Substitutions in a minibinder designed against ribosomal protein uL6

The target was the bacterial large ribosomal subunit protein uL6.

Target sequence: MSRIGKQLIKIPEGVEVKINDSVITIKGPKGELNQKIIPGFKIELKDGKISVVPIKKSKNTRSLWGLMRSLISNMTKGTVDGFEKKLEIEGVGYRASVSGDKLILNLGFSHPIEIEAPKGIEFRVDKNIITVSGIDKQLVGQIAADIRAKRKPEPYKGKGIRYFGEVIKRKAGKKAVAAG

Starting binder sequence: PDPAEIVERLFEKYMKKAKKKGAKFDQIAMMLNMVLEMYENAKKREAAGDKPAEEILEDDDYDFNFDDD

Co-folded model of the target and the binder:
Amino acid sequence: MSRIGKQLIKIPEGVEVKINDSVITIKGPKGELNQKIIPGFKIELKDGKISVVPIKKSKNTRSLWGLMRSLISNMTKGTVDGFEKKLEIEGVGYRASVSGDKLILNLGFSHPIEIEAPKGIEFRVDKNIITVSGIDKQLVGQIAADIRAKRKPEPYKGKGIRYFGEVIKRKAGKKAVAAG
Amino acid sequence: PDPAEIVERLFEKYMKKAKKKGAKFDQIAMMLNMVLEMYENAKKREAAGDKPAEEILEDDDYDFNFDDD
Repeated sequence: MSRIGKQLIKIPEGVEVKINDSVITIKGPKGELNQKIIPGFKIELKDGKISVVPIKKSKNTRSLWGLMRSLISNMTKGTVDGFEKKLEIEGVGYRASVSGDKLILNLGFSHPIEIEAPKGIEFRVDKNIITVSGIDKQLVGQIAADIRAKRKPEPYKGKGIRYFGEVIKRKAGKKAVAAG
Repeated sequence: PDPAEIVERLFEKYMKKAKKKGAKFDQIAMMLNMVLEMYENAKKREAAGDKPAEEILEDDDYDFNFDDD
């Protein structure tokens, strides 16, 4: 069968796993996540491990099996360790701050941009570094992308919001070659 | 109709598009959860007296953006 899908998922200490009909719920020290179980699969708990078991075989079983396992694995990690994504704000007069549940961005627009943290998301700002953290890997990534989209990096001086460590493609001041 | 077959057909439909765009794991995971939501909503509409869930799913076409420059 699928090598990835067949791999067992260790249940970390402090994590409770509940299976209720077609939903798996994982509760850990940092919070709780739910995931719909793909029809055609069941989840088994044995010896402190989670096993994803296909009930029916089809041409897409291998792909769905690995995907279901990976989603559950991310939930166990997120509810214990959490996930985070870091962004870097660059530019004279550009600032980020946190006020309550809101990230406040001053990006040279006529008024600041406010982004509310959805449930399970926390914003932190240290100097020019914005940290988005939470237990839901997908939501953390989505919110980080939304923040970056507010002012994508400017190609000449790199002003804007970038992912931490992102390489900014520099454009010279010359006309685009080959009008391309 | 078998829920596993319906979800698999729906997943396959969008997976073809995801493969063409070179979608990464996080995008495919988001697509899967959208497919599961689409199925659940279609079943709710069917239960409420709308047309069969399979017809609802054939009529719906989610604009799933896999581009990420």

Every structure and binding outcome described here was computed, and none was measured.

The first mutant, E8D, seemed in the predictions to help binding. In the binder's first helix, E8 had hydrogen-bonded to target S58 and N60, including the N60 backbone. Aspartate kept these bonds, added one to the K59 backbone, and nestled against target S58, K59 and L64. Binder E12 also settled against K59, while A4 drew away from target P39. The shorter side chain probably held its carboxylate at a better distance from this target loop. E8D became part of the parent sequence.

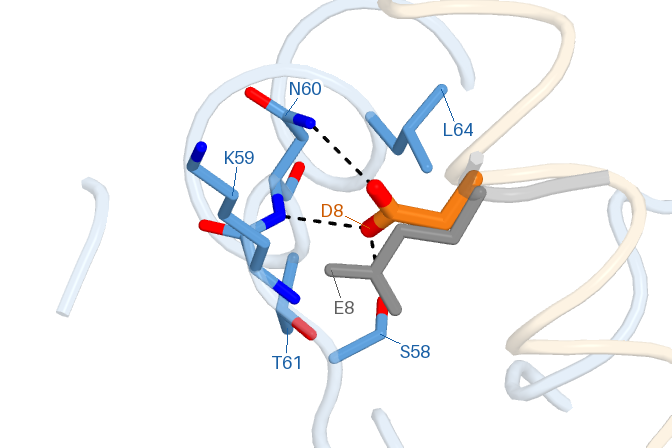
E8D beside target S58, K59, N60 and L64, with the old side chain gray, the new one orange and target residues blue. These views use one predicted model apiece and draw its polar contacts as dashes; only those that persist from model to model count as bonds in the text.

V7G with F25A was expected to lower affinity sharply. V7, in the first helix, had rested on target P39, and F25, in the second, on L67 and S70. The mutant could not be placed reliably on the target. Both substitutions removed nonpolar surface, and glycine also tends to loosen a helix, but their effects could not be separated.

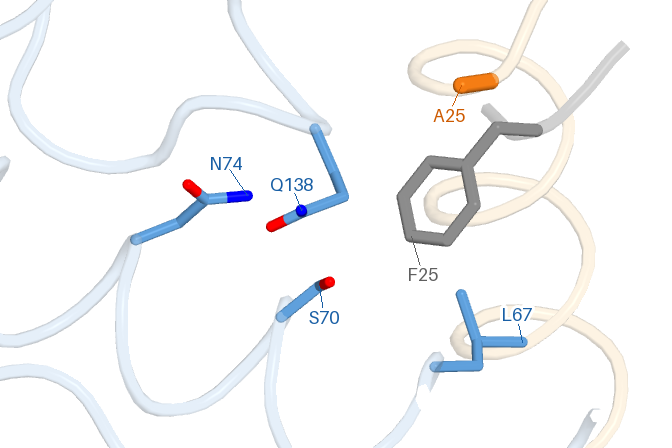
F25A near target L67, S70, N74 and Q138.

A4L was likely a wash for binding. Alanine at this first-helix position had only grazed target P39, G40, K56 and S58, whereas leucine lay against all of them and K57. The extra contact brought no evident benefit, perhaps because this polar rim offered little hydrophobic surface to bury. The parent sequence kept A4.

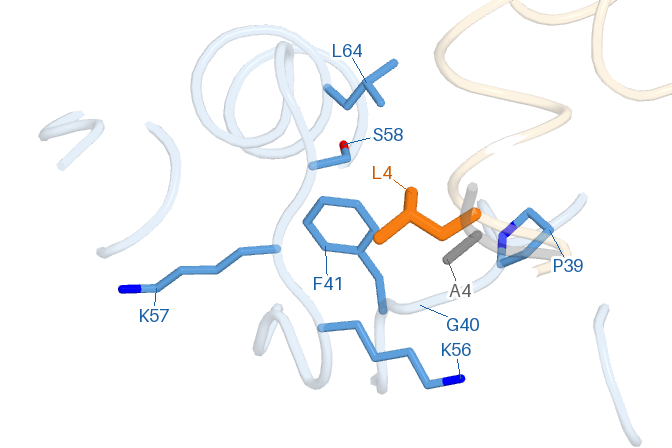
A4L near target P39, G40, K56, K57 and S58.

The mutant combining F11K and L32Y was predicted to bind far worse. Binder F11 had covered target N60, L64 and L67, while L32 met I38 and L67 from the second helix. No credible bound arrangement emerged. Burying a charge and a hydroxyl against this hydrophobic patch was plausibly costly, although either substitution might have done most of the damage.

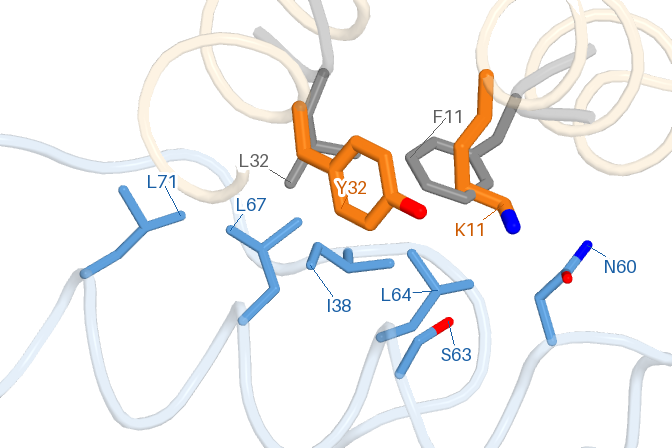
F11K and L32Y around target I38, N60, L64 and L67.

F11L alone appeared, in the model, to hurt binding badly. Of the phenylalanine's target partners, N60, L64 and L67, leucine reached only L64. Binder D8 also lost contact with K59 and L64, including its K59 backbone bond, although A4 regained P39. Hydrophobicity was apparently not enough here, and the broad ring seemed to support the neighboring polar contacts as well.

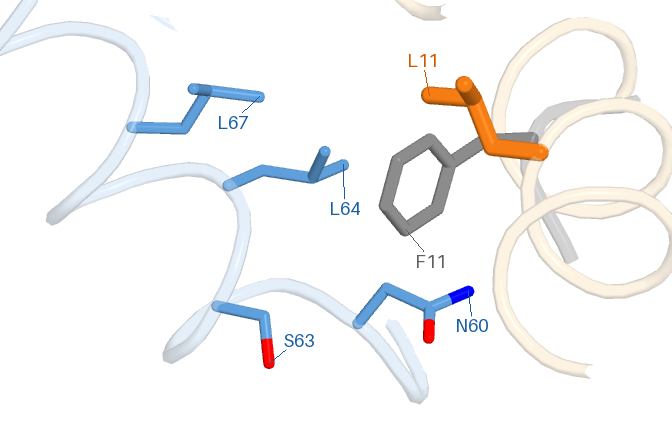
F11L facing target N60, L64 and L67.

L36N in the binder's second helix was expected to reduce affinity greatly. Leucine had leaned on target K36 and I38, and asparagine traded that packing for a hydrogen bond to the K36 backbone. Elsewhere, binder Y39 reached target P39 and binder E40 formed a salt bridge with K36, while D26 lost a hydrogen bond to target Q138. The new contacts apparently could not replace a well-fitted nonpolar side chain.

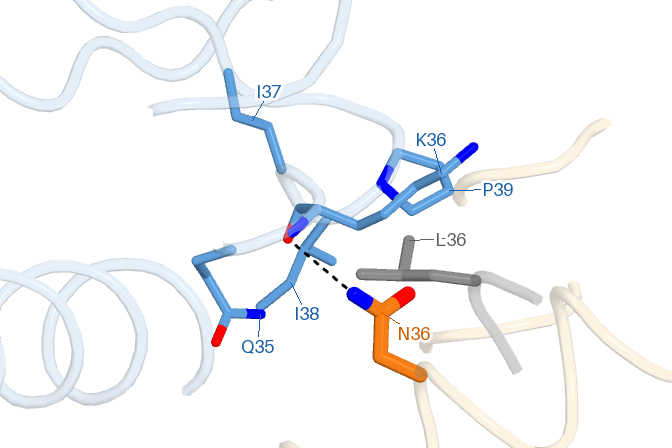
L36N beside target Q35, K36 and I38.

F11I was likely a major setback for binding. Like leucine, isoleucine touched target L64 but missed N60 and L67. Losses spread along the binder, as P3 left target P39, D8 left L64, and D26 gave up its salt bridge to K137. The similar results with both aliphatic residues suggested that the reach and flat shape of phenylalanine mattered.

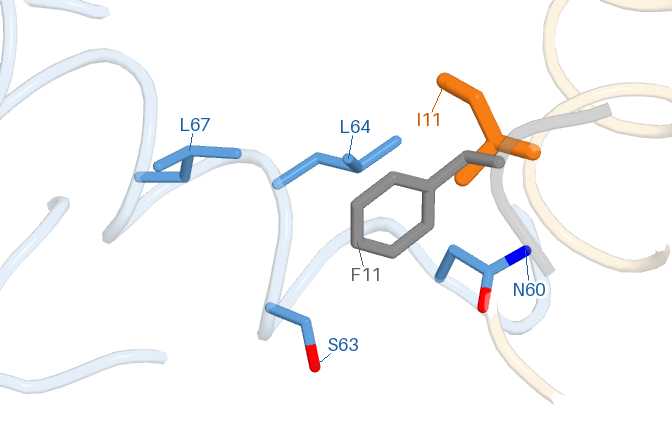
F11I facing target N60, L64 and L67.

The mutant carrying A29L and E40D was predicted to bind better. In the second helix, A29 had touched only target Q138, while leucine extended to L67, S70 and L71 as well. Farther along that helix, D40 kept the glutamate's contact with target K36 and added a salt bridge to it. Binder D26 lost its hydrogen bond to Q138. Fuller hydrophobic burial and better charge pairing were both plausible contributors, and neither was tested alone. Both substitutions joined D8 in the parent sequence.

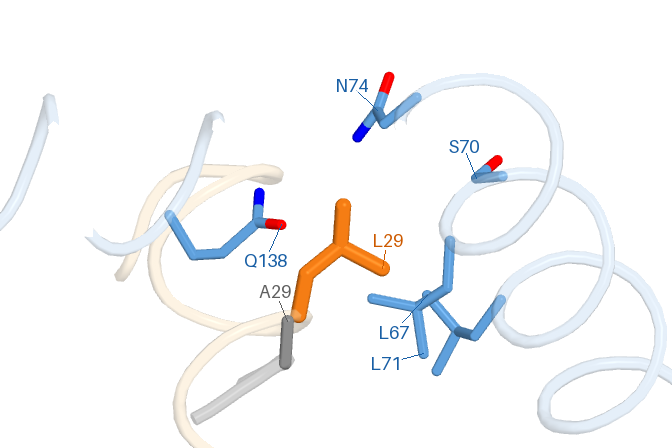
A29L among target L67, S70, L71 and Q138.

E5D with F25H seemed binding-neutral in the predictions. In the first helix, E5 had no lasting target partner, and D5 formed a salt bridge with K56. H25 replaced the phenylalanine's packing against target L67 and S70 with a hydrogen bond to S70. The substitutions might each have mattered little or might have offset each other, and neither was kept.

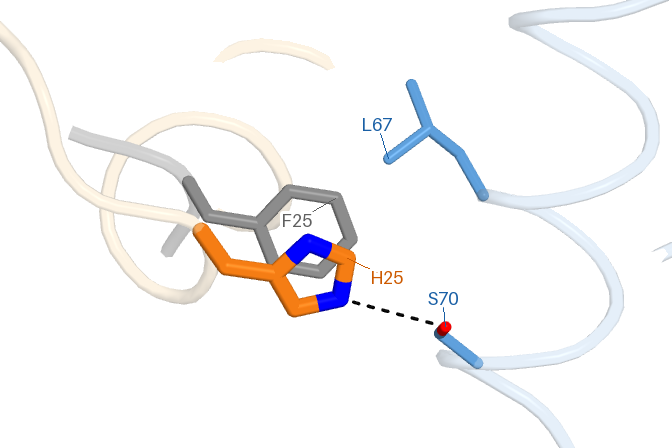
F25H next to target L67 and S70.

E54D was expected to leave affinity essentially intact. This position lay in the binder's third helix, where neither side chain made steady contact with the target. Shortening an acid away from the interface, with its charge preserved, had little reason to matter, and E54 stayed.

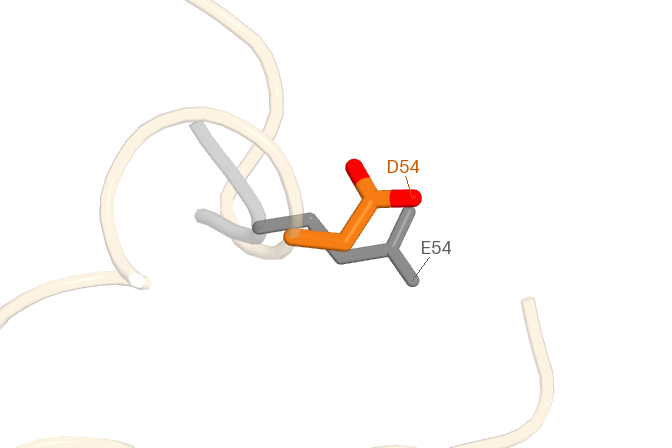
E54D, with no target residue near enough to be drawn.

E12I was likely a setback for binding. From the first helix, E12 had lain against target K59, formed a salt bridge with it, and hydrogen-bonded to N60. Isoleucine merely touched N60, and binder D8 lost its bond to the K59 backbone. A purely nonpolar side chain seemed poorly suited to this polar loop, so the glutamate remained.

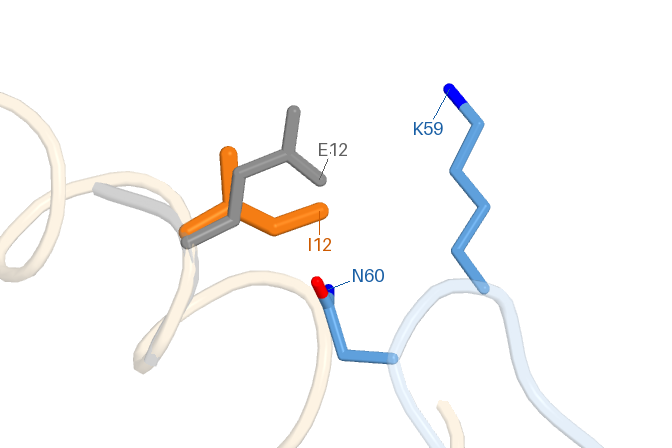
E12I beside target K59 and N60.

The L36F mutant was predicted to bind much worse. Phenylalanine met the same target residues as leucine, K36 and I38, so the contacts did not explain the loss. The rigid ring may have fitted awkwardly. Taken with L36N, this suggested that the position needed both nonpolar character and roughly the shape of leucine.

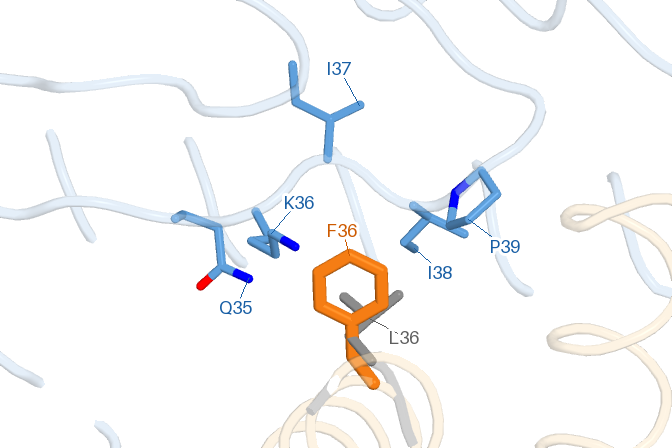
L36F beside target Q35, K36 and I38.

V35I looked binding-neutral in the model. Although it sat next to the sensitive L36 in the binder's second helix, neither valine nor isoleucine engaged the target consistently. Neighbors in a helix point in different directions, which probably explained the tolerance. The parent sequence was unchanged.

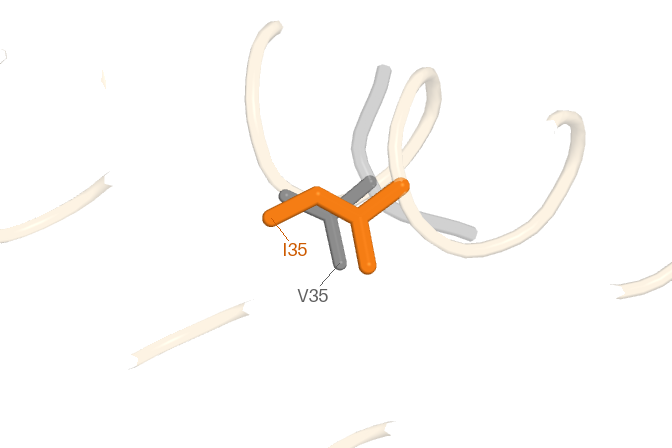
V35I, with no target residue close enough to be shown.

E12S with M34H was expected to leave affinity about where it was. Serine lost the packing and salt bridge with target K59 but kept a hydrogen bond to N60. Position 34, in the second helix, had no stable target contact before or after. Set beside E12I, this hinted that the N60 bond mattered more than the charge pair, although M34H clouded the comparison. Neither substitution was adopted.

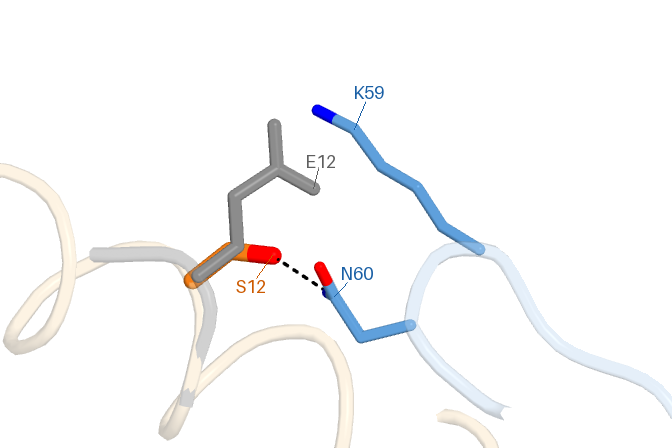
E12S beside target K59 and N60.

L29K with L32F was likely a severe setback for binding. Lysine kept target L67 but lost the leucine's contacts with S70, L71 and Q138, and it brought a positive charge close to target K137. F32 retained I38 and L67 and added L64, while binder I28 slipped off L67. Charge repulsion and disturbed packing were both possible causes, which this mutant alone could not distinguish.

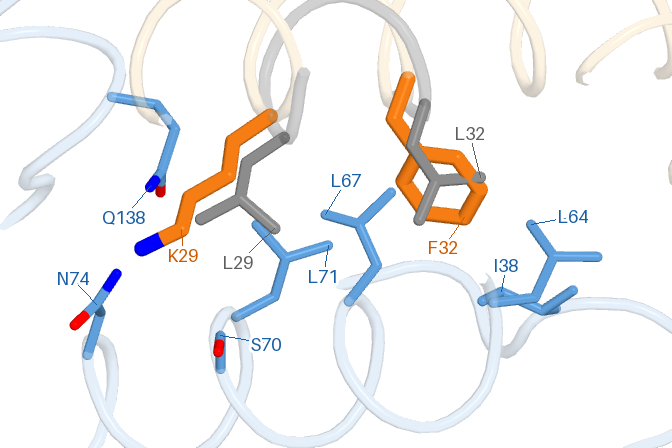
L29K and L32F among target I38, L64, L67, S70, L71 and Q138.

The mutant with F11R and E12T was predicted to bind far worse. The original residues had together engaged target K59, N60, L64 and L67, and without them no dependable complex was obtained. Arginine was the natural suspect, given the earlier losses at position 11 and the nearby target leucines, but a contribution from threonine could not be excluded.

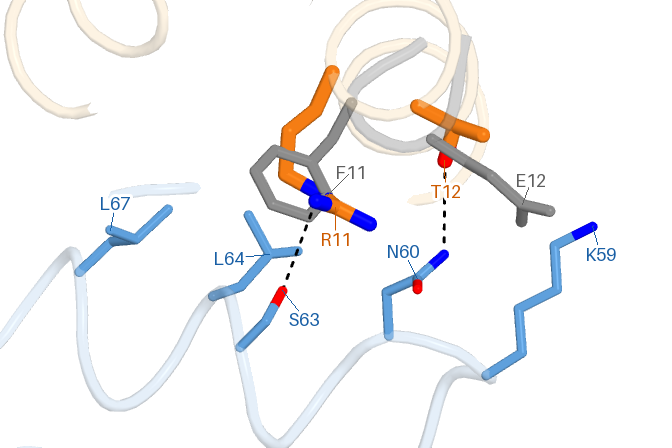
F11R and E12T near target K59, N60, L64 and L67.

L32F on its own seemed, by prediction, to hurt binding. The ring kept the leucine's contacts with target I38 and L67 and also reached L64 and L71, but binder L36 lost contact with target K36. The added bulk may have displaced the second helix, showing how more contacts can accompany a poorer fit. The loss was milder than with L29K present, which suggested that the lysine had done harm of its own. L32 was retained.

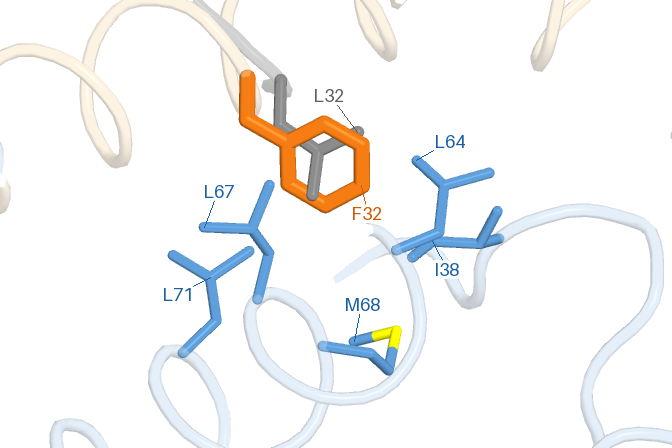
L32F among target I38, L64, L67 and L71.

F25H by itself was expected to leave affinity largely unchanged. Histidine again exchanged packing against target L67 and S70 for a hydrogen bond to S70, and binder D26 came to rest against K137. This position apparently accepted either a nonpolar ring or a polar one. The result also implied that E5D and its salt bridge had added little in the earlier pairing. F25 stayed.

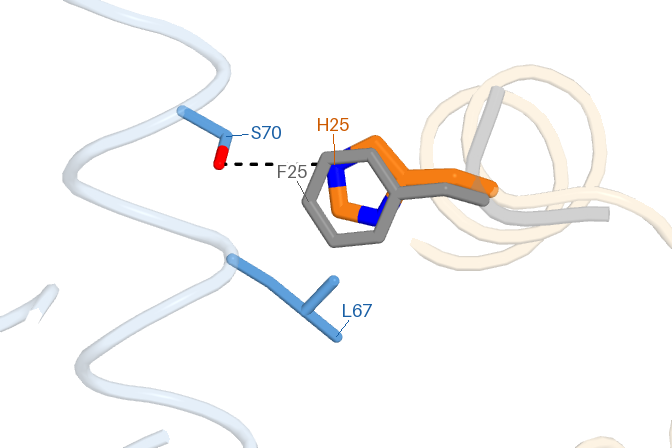
F25H alongside target L67 and S70.

The best design overall carried E8D, A29L and E40D, and it was predicted to bind far better than the starting binder, with a confidently modelled interface.

Final binder sequence: PDPAEIVDRLFEKYMKKAKKKGAKFDQILMMLNMVLEMYDNAKKREAAGDKPAEEILEDDDYDFNFDDD

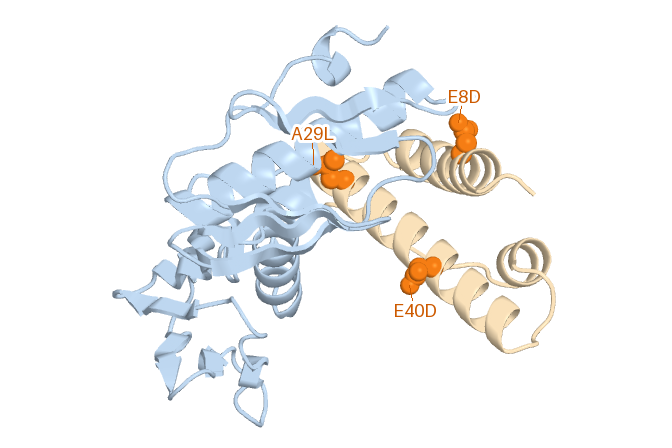
The final complex, with the target pale blue, the binder pale orange and the side chains that differ from the start as orange spheres.

For this target, the predictions favored closely fitted nonpolar side chains over the surface formed by I38, L64, L67 and L71. On the binder, that meant phenylalanine at 11 and leucine at 32 and 36, along with leucine at 29, whose benefit was seen only together with D40. Around this core, they favored a short acid at binder position 8 for the target's S58 to N60 loop, a hydrogen-bonding residue at 12 for N60, and possibly aspartate at 40 for target K36. Position 25 accepted phenylalanine or histidine, and the substitutions tried at 4, 5, 34, 35 and 54 offered no evident gain.

The predictions argued against smaller aliphatic residues at 11, phenylalanine at 32 or 36, asparagine at 36 and isoleucine at 12. On the less direct evidence of paired substitutions, they also disfavored positive charge at 11 or 29 and trimming V7 and F25 together.